# Mutating a minibinder against a Fusobacterium sugar epimerase/dehydratase

The target is a nucleoside-diphosphate sugar epimerase/dehydratase from Fusobacterium, possibly a single domain of it.

Target sequence: MKNILIIGAGYAGKAVAAGIIEDKIQYNVAGFLDNDDFKVGKKFLGIEVKDKSTNLEKFLKSNKVDICVIASISISKQDLEKLIKILNLNKIEIKIIPNMSQLMMSKNFFLQVKDFEIEDLLGREVV

Starting minibinder: DPGEREILFIILVRKEGGKLVARAYAFDDDDNQHLALGEVLSPTRVRATVYPNEETGRSVDFDLTLNAPDPNRPEGMYIVIADVPRAEFDAR

In silico complex, binder last:
Amino acid sequence: MKNILIIGAGYAGKAVAAGIIEDKIQYNVAGFLDNDDFKVGKKFLGIEVKDKSTNLEKFLKSNKVDICVIASISISKQDLEKLIKILNLNKIEIKIIPNMSQLMMSKNFFLQVKDFEIEDLLGREVV
Amino acid sequence: DPGEREILFIILVRKEGGKLVARAYAFDDDDNQHLALGEVLSPTRVRATVYPNEETGRSVDFDLTLNAPDPNRPEGMYIVIADVPRAEFDAR
């Protein structure tokens, strides 16, 4: 059973979490991280936003994580690079949700996430 | 218009036992989760309903073919993300 951390508790992160919960055989969701102060401590789909994304390294010291899904559409390139460095140093498999800009541009869409399987949502590798 | 969105729906449509089934999640502008139901109306249409106060359901229908899915091969999970404007949602 692999432990998944989701960075970003916006609608992309919620969608990823919902898909993982429906396919619960392979994965356990360890939590969300999100830099929005209003979200830390809240639960979405029964999953807590444990801390800010900037506290990733602290979180990893206390929590087992096998896979980290980056579903934050507002993250800067510089912050993303910092997160990726921390995750790589901890030997955590990194997944980034494909076509996130397409998800942003469509509000009442069936999506642009059409034909996604959970493995497809988690299957892209980060260089 | 950041303050005017009422309900974020996340709708999962998947095949179970040869039939499509739908499951819906609903969140308001404050990220509070509300009771929601998903219903498959046909191979290409799903309905999501939110119940913000147990009295009145508000429904939205989605056409699964608008983004060119193959309705004869729904082997995965479709995830629909929709912001639905204010309607009958009560502030409670």

All structures and binding effects described here are computed estimates, and only experiments could confirm them.

1. The mutations R5D, R14K and A82D together leave predicted binding essentially unchanged, so the starting design remains the baseline. On the binder's first strand, Arg14 makes a salt bridge with the target's Glu22 and a hydrogen bond to its backbone. The shorter lysine keeps only the hydrogen bond. Binder position 5 has no lasting contact either way, and Asp82 loses alanine's faint touch on target Lys107 and Asn108. The pose shifts and binder Met77 meets target Asp23, so small gains and losses may cancel.

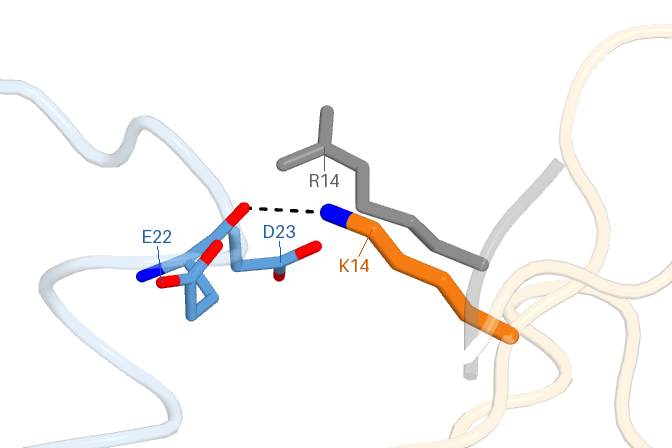
R14K beside target Glu22 and Asp23, with the old side chain in gray, the new one in orange and target residues in blue. These views use one predicted model apiece and draw its polar contacts as dashes; the text follows the consensus of the predictions, so the two can differ.

2. With A82G, predicted affinity is lower. Ala82, on the binder's seventh strand, only grazes target Lys107 and Asn108, yet the glycine mutant has no reliable pose. Aspartate was tolerated here alongside other mutations, so the likelier problem is glycine's flexibility, which can loosen a strand.

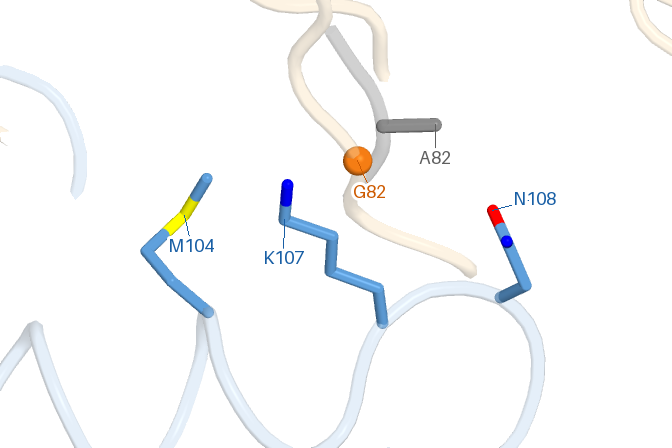
A82G with target Met104, Lys107 and Asn108.

3. A68I makes no real difference in silico and is not kept. The pose moves, but neither alanine nor isoleucine in this binder loop makes steady contact with the target. The added hydrophobic bulk apparently has nothing to pack against.

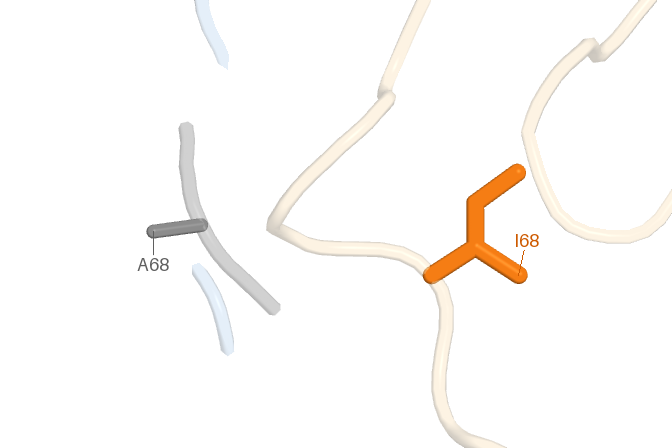
A68I, with the old binder laid onto the new pose and no target residue close enough to draw.

4. With L8Y, the modelled interface improves, and this mutant becomes the baseline. Leu8, on the binder's first strand, packs against target Tyr11, whereas the tyrosine has no steady contact in this model, so its own interactions do not explain the gain. The binder settles differently: its Met77 and Ile79 reach target Ala15, and Ile79 also meets Tyr11. Meanwhile binder Ile81 leaves Ala15, and binder Asp30 loses its backbone hydrogen bond to target Lys42. The benefit may come from this repositioning.

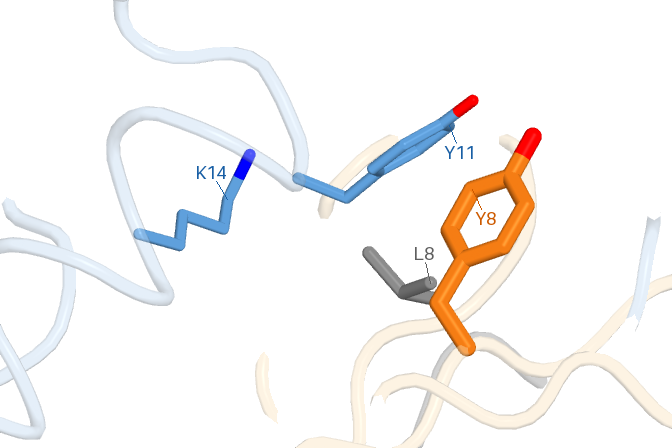
L8Y with target Tyr11 and Lys14.

5. M77Q leaves predicted affinity about level, and the baseline stands. Met77, on the binder's seventh strand, packs on target Ala15 and pairs backbone to backbone with target Leu111. Glutamine gives up the packing but preserves the pairing, which needs no particular side chain. Elsewhere, binder Asn67 comes to rest on target Asn108.

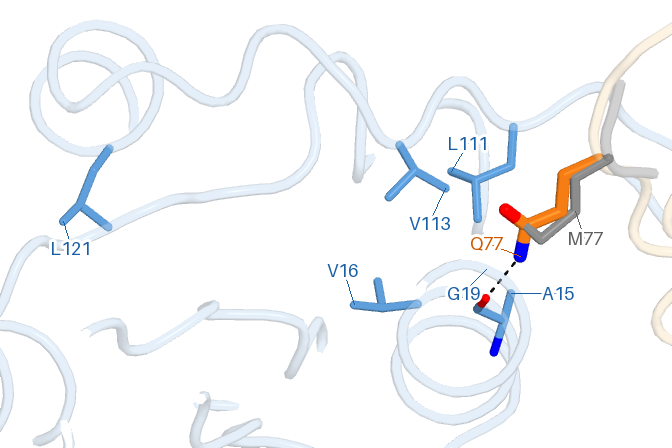
M77Q among target Ala15, Val16, Gly19, Leu111 and Val113.

6. Q33E is expected to help, and it joins the baseline. On the binder's third strand, Gln33 hydrogen-bonds to the backbone of target Leu45. Glutamate keeps such a bond and also packs on target Phe44, while binder Met77 gains packing on target Leu111. A negative charge may suit this lysine-rich part of the target, but no new salt bridge appears, so the gain could equally reflect a small adjustment in fit.

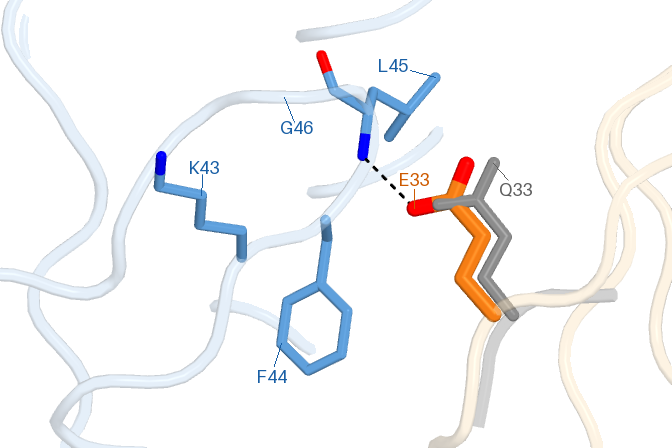
Q33E beside target Lys43, Phe44, Leu45 and Gly46.

7. Combining L12F, L37K and M77Q gives higher predicted affinity, and all three are carried forward. On the binder's first strand, Leu12 touches target Ala18 and Glu22, and phenylalanine covers Gly19 as well. Alanine and glycine leave an open patch on a helix, where a flat ring can lie close. Binder Gln77 trades methionine's packing on target Ala15 and Val113 for a hydrogen bond to the Ala15 backbone, while staying paired with Leu111. Binder position 37 has no steady contact before or after. Since M77Q alone was neutral on an earlier baseline, Phe12 is a plausible contributor, but its effect is not isolated.

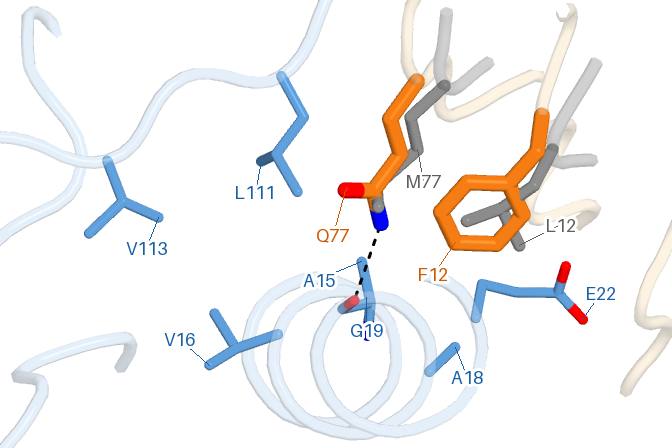
M77Q and L12F with target Ala15, Ala18, Gly19, Glu22, Leu111 and Val113.

8. Under D31T, the modelled interface deteriorates sharply. Asp31, on the binder's third strand, forms salt bridges with target Lys14 and Lys39 and packs on Phe44. Threonine has only a backbone hydrogen bond to target Lys42. The pose shifts, and binder Ile10, Gln77 and Ile79 all lose some packing. The aspartate's charge seems to anchor the binder between the lysines, a job that a neutral hydroxyl cannot do.

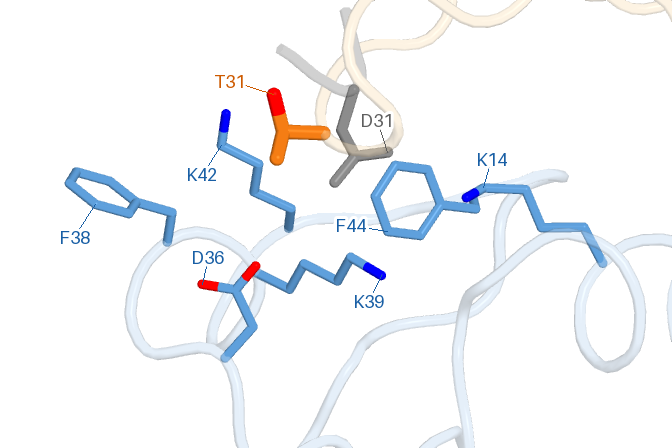
D31T among target Lys14, Lys39, Lys42 and Phe44.

9. Predicted binding is unchanged by Y78W, so tyrosine stays. Tyr78, on the binder's seventh strand, packs against target Phe110, while the larger tryptophan finds no steady partner. Losing this contact at no apparent cost suggests that it contributes little.

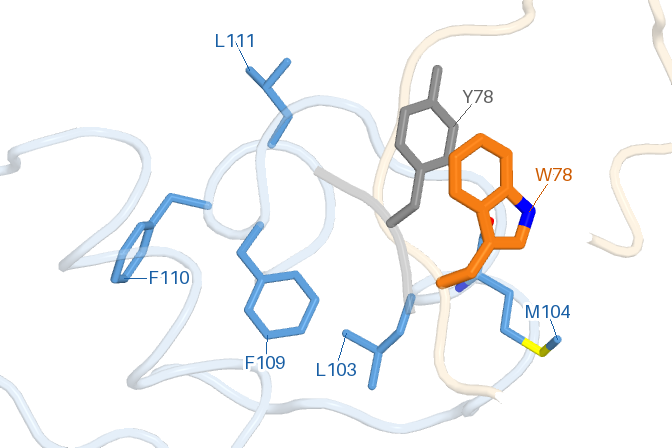
Y78W near target Leu103, Met104, Phe109, Phe110 and Leu111.

10. The Y25F mutant underperforms in silico. Tyr25, on the binder's second strand, packs on target Ala18, Glu22 and Leu45 and hydrogen-bonds to Glu22. Phenylalanine differs only in lacking the hydroxyl, yet it retains just the Leu45 contact. The hydroxyl probably both gives the glutamate a polar partner and holds the ring against the target helix.

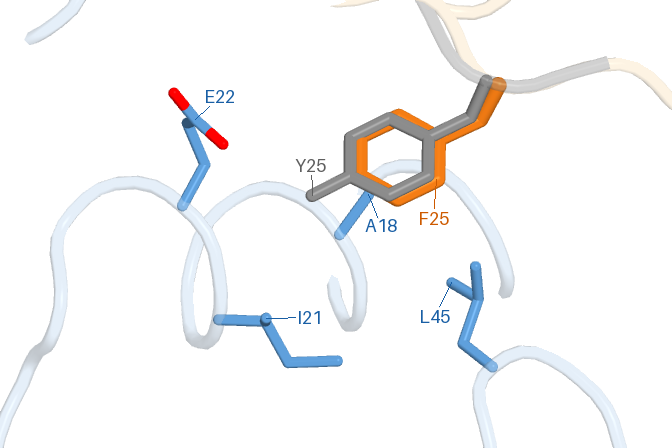
Y25F with target Ala18, Ile21, Glu22 and Leu45.

11. With Y8W, N67W and P69L, predicted binding is greatly reduced. In the current baseline, binder Tyr8 packs on target Tyr11 and Lys14 and hydrogen-bonds to Lys14. Tryptophan keeps only the packing. In a binder loop, Trp67 still touches target Asn108 but loses asparagine's hydrogen bonds to it, and Leu69 packs on target Phe110 as proline did. Binder Asp31 also loses its salt bridge to Lys39, and Gln77 its pairing with Leu111. Bulk seems a poor substitute for these polar interactions, though no single mutation can be blamed.

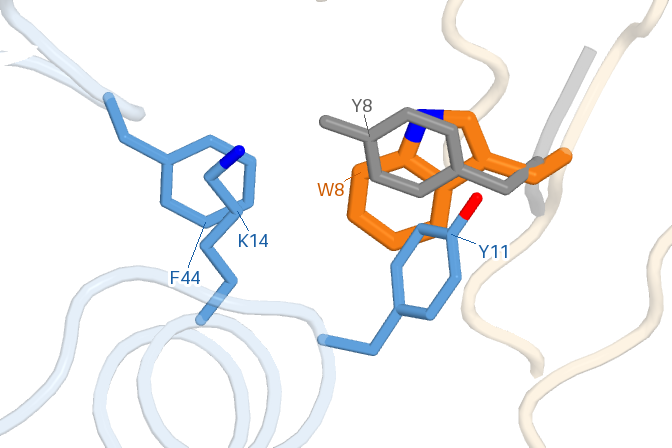
Y8W beside target Tyr11, Lys14 and Phe44.

12. D31Y is expected to hurt badly. Binder Asp31 bridges target Lys14 and Lys39 and rests on Phe44, whereas the tyrosine mutant cannot be placed on the target with confidence. Both a small and a large neutral residue have now fared poorly here, which points to the missing negative charge as the shared cause.

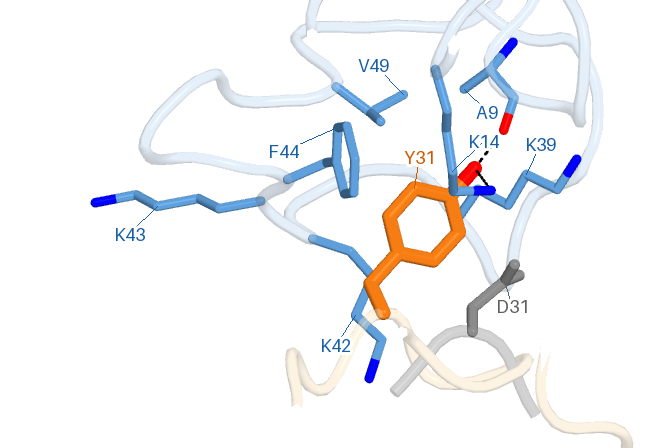
D31Y among target Lys14, Lys39, Lys42 and Phe44.

13. The reversal E33Q performs about as well as the baseline in silico, and glutamate is retained. Binder Glu33 packs on target Leu45 and hydrogen-bonds to its backbone, while glutamine only brushes it. The contacts do not explain the tie. Set beside mutant 6, it suggests that glutamate's advantage depends on the surrounding design.

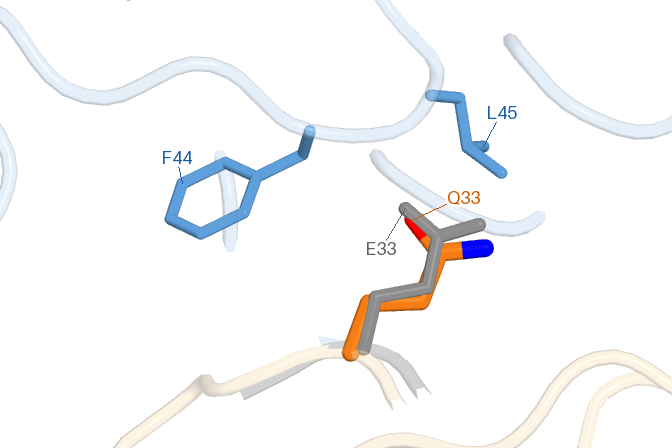
E33Q next to target Phe44 and Leu45.

14. I10K, F27M and L66F together give much lower predicted affinity, and no trustworthy pose emerges. In the baseline, Ile10 on the binder's first strand packs on target Lys14, Ala15 and Ala18. Phe27 on the second strand packs on target Lys14 and Leu45, and Leu66 in a loop scarcely reaches target Asn108. A lysine at position 10 would bring charge onto a largely nonpolar patch beside another lysine, making it a natural suspect, but losing the ring at 27 or adding one at 66 could also matter.

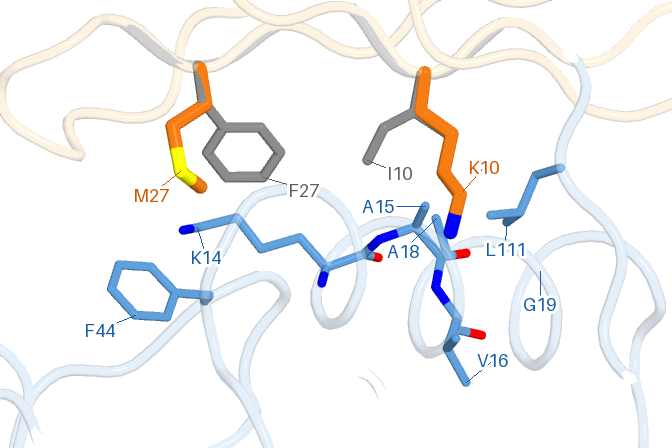
I10K and F27M, with the mutant laid onto the earlier design's pose, near target Lys14, Ala15, Ala18 and Phe44.

15. Predicted binding is improved by I81F, which enters the baseline. Ile81, on the binder's seventh strand, packs on target Tyr11 and Lys107 and pairs with the Lys107 backbone. Phenylalanine keeps only Tyr11, an aromatic partner that may suit its ring. The pose also shifts: binder Gln77 packs on target Phe109 and hydrogen-bonds to its backbone, and binder Asp30 regains its bond to target Lys42. The binder loop spanning Thr65 to Pro69 gives up contacts with target Asn108 and Phe110. The gain may belong to this rearrangement as much as to the ring.

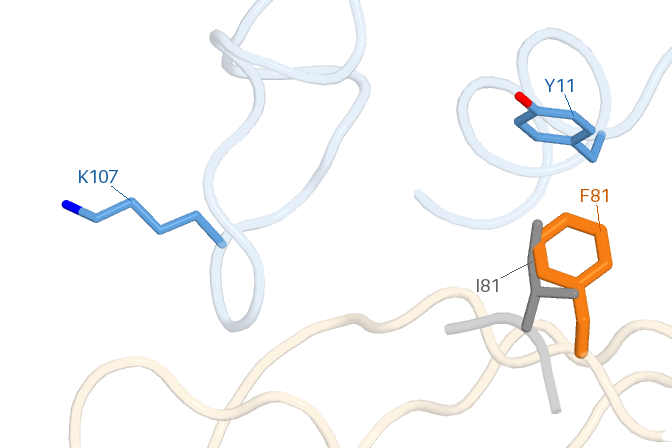
I81F with target Tyr11 and Lys107.

16. The mutant carrying D30E, E75N and I79E underperforms by a wide margin in silico. Ile79, on the binder's seventh strand, packs among target Tyr11, Ala15 and Phe109, while glutamate merely grazes Met100. In the binder's loops, Glu30 loses aspartate's backbone hydrogen bond to target Lys42, and Asn75 loses a marginal contact with target Ser106. The pose shifts, and binder Tyr8 lets go of target Lys14. Putting a charge in the hydrophobic site at 79 is probably costly, although the three mutations are not separated.

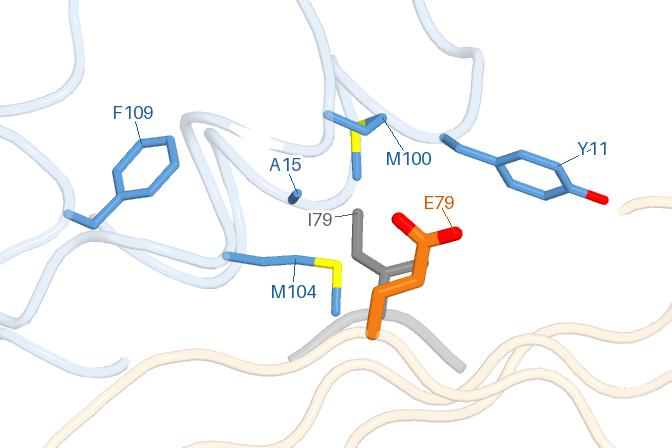
I79E among target Tyr11, Ala15, Met100, Met104 and Phe109.

17. With G76T, predicted affinity is far lower. Both glycine and threonine, on the binder's seventh strand, make only glancing contact with target Ser106 and Lys107. The losses appear elsewhere, as binder Ile10 leaves target Ala18 and binder Tyr78 leaves target Met105. Glycine may allow a backbone shape or a close approach that branched threonine cannot, but the local contacts do not settle this.

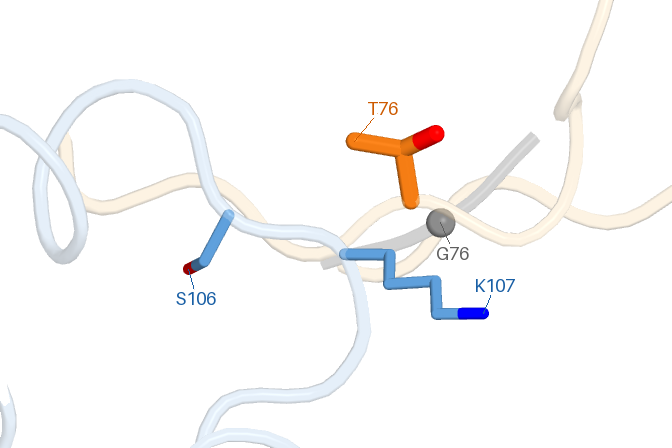
G76T beside target Ser106 and Lys107.

18. I10L is expected to hurt. Binder Ile10 spans target Lys14, Ala15 and Ala18, whereas leucine misses Ala18. The two side chains are the same size but branch at different carbons, so shape appears to matter against this helix.

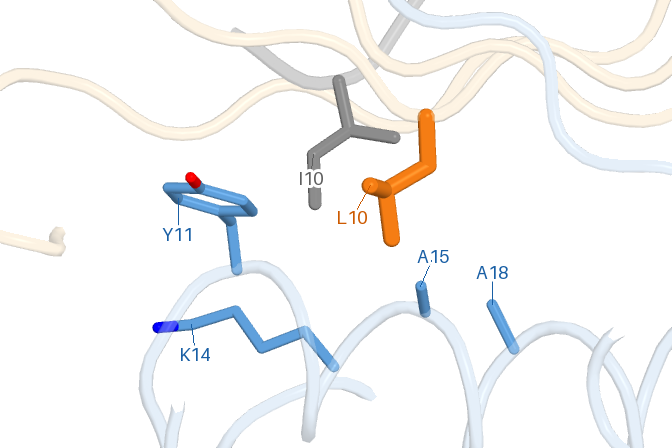
I10L against target Tyr11, Lys14, Ala15 and Ala18.

19. With I10V, the modelled interface deteriorates. Valine branches like isoleucine but is a carbon shorter, and it keeps target Ala15 and Ala18 while losing Lys14. The pose shifts, and new contacts, including a salt bridge from binder Glu6 to target Lys107, come at the expense of those from binder Gln77 to Phe109 and Tyr78 to Met105. Taken with the leucine result, this suggests that the site needs both isoleucine's branching and its reach.

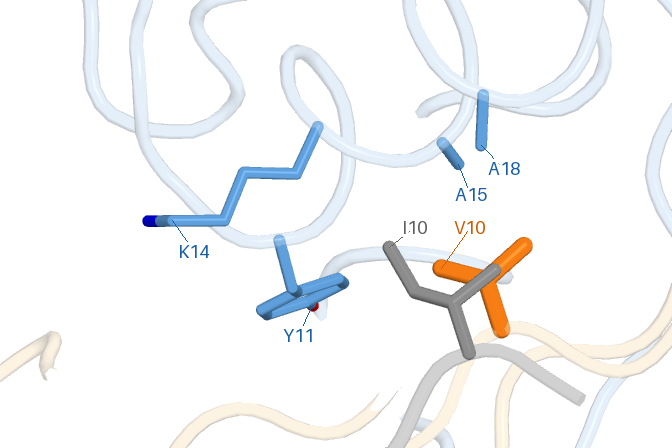
I10V against target Tyr11, Lys14, Ala15 and Ala18.

The best design overall is mutant 15, which carries L8Y, L12F, Q33E, L37K, M77Q and I81F. It far outperforms the starting design in silico, and its interface is modelled with confidence.

Final sequence: DPGEREIYFIIFVRKEGGKLVARAYAFDDDDNEHLAKGEVLSPTRVRATVYPNEETGRSVDFDLTLNAPDPNRPEGQYIVFADVPRAEFDAR

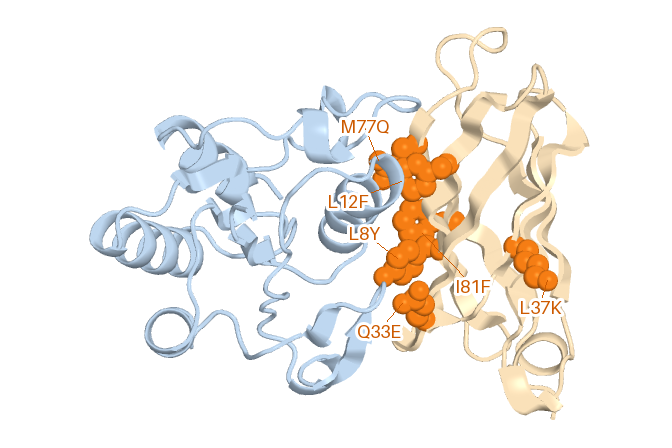
The final complex, with the target in pale blue, the binder in pale orange and the side chains that differ from the start as orange spheres.

The predictions favor a binder that lays closely fitting hydrophobic side chains along the target helix running from Tyr11 to Glu22. Binder position 10 prefers isoleucine against target Lys14, Ala15 and Ala18. Aromatic residues do well at binder positions 8 and 81, with tyrosine meeting target Tyr11 and Lys14 and phenylalanine meeting Tyr11. Binder Phe12 covers the helix around Gly19, Phe27 rests on target Lys14, Phe44 and Leu45, and Ile79 sits among target Tyr11, Ala15 and Phe109, though these three were only changed alongside other positions.

Around that core, the clearest predicted need is the negative charge of binder Asp31, next to target Lys14. Tyrosine is favored over phenylalanine at binder position 25, although its hydrogen bond to Glu22 is absent from the final model, where binder Arg14 and Arg23 form salt bridges with that glutamate. Binder Glu33 hydrogen-bonds to the backbone of target Leu45, but glutamine can do about as well. Binder Gln77 and Tyr78 engage the target segment from Met105 to Phe109, where the partners change between models and the details deserve less trust.

The predictions argue against neutral replacements for binder Asp31, leucine or valine at 10, removing the hydroxyl at 25 and, more tentatively, charges at 10 or 79. They also favor keeping glycine at 76 and avoiding it at 82, since even positions that hardly touch the target can strongly affect the modelled fit.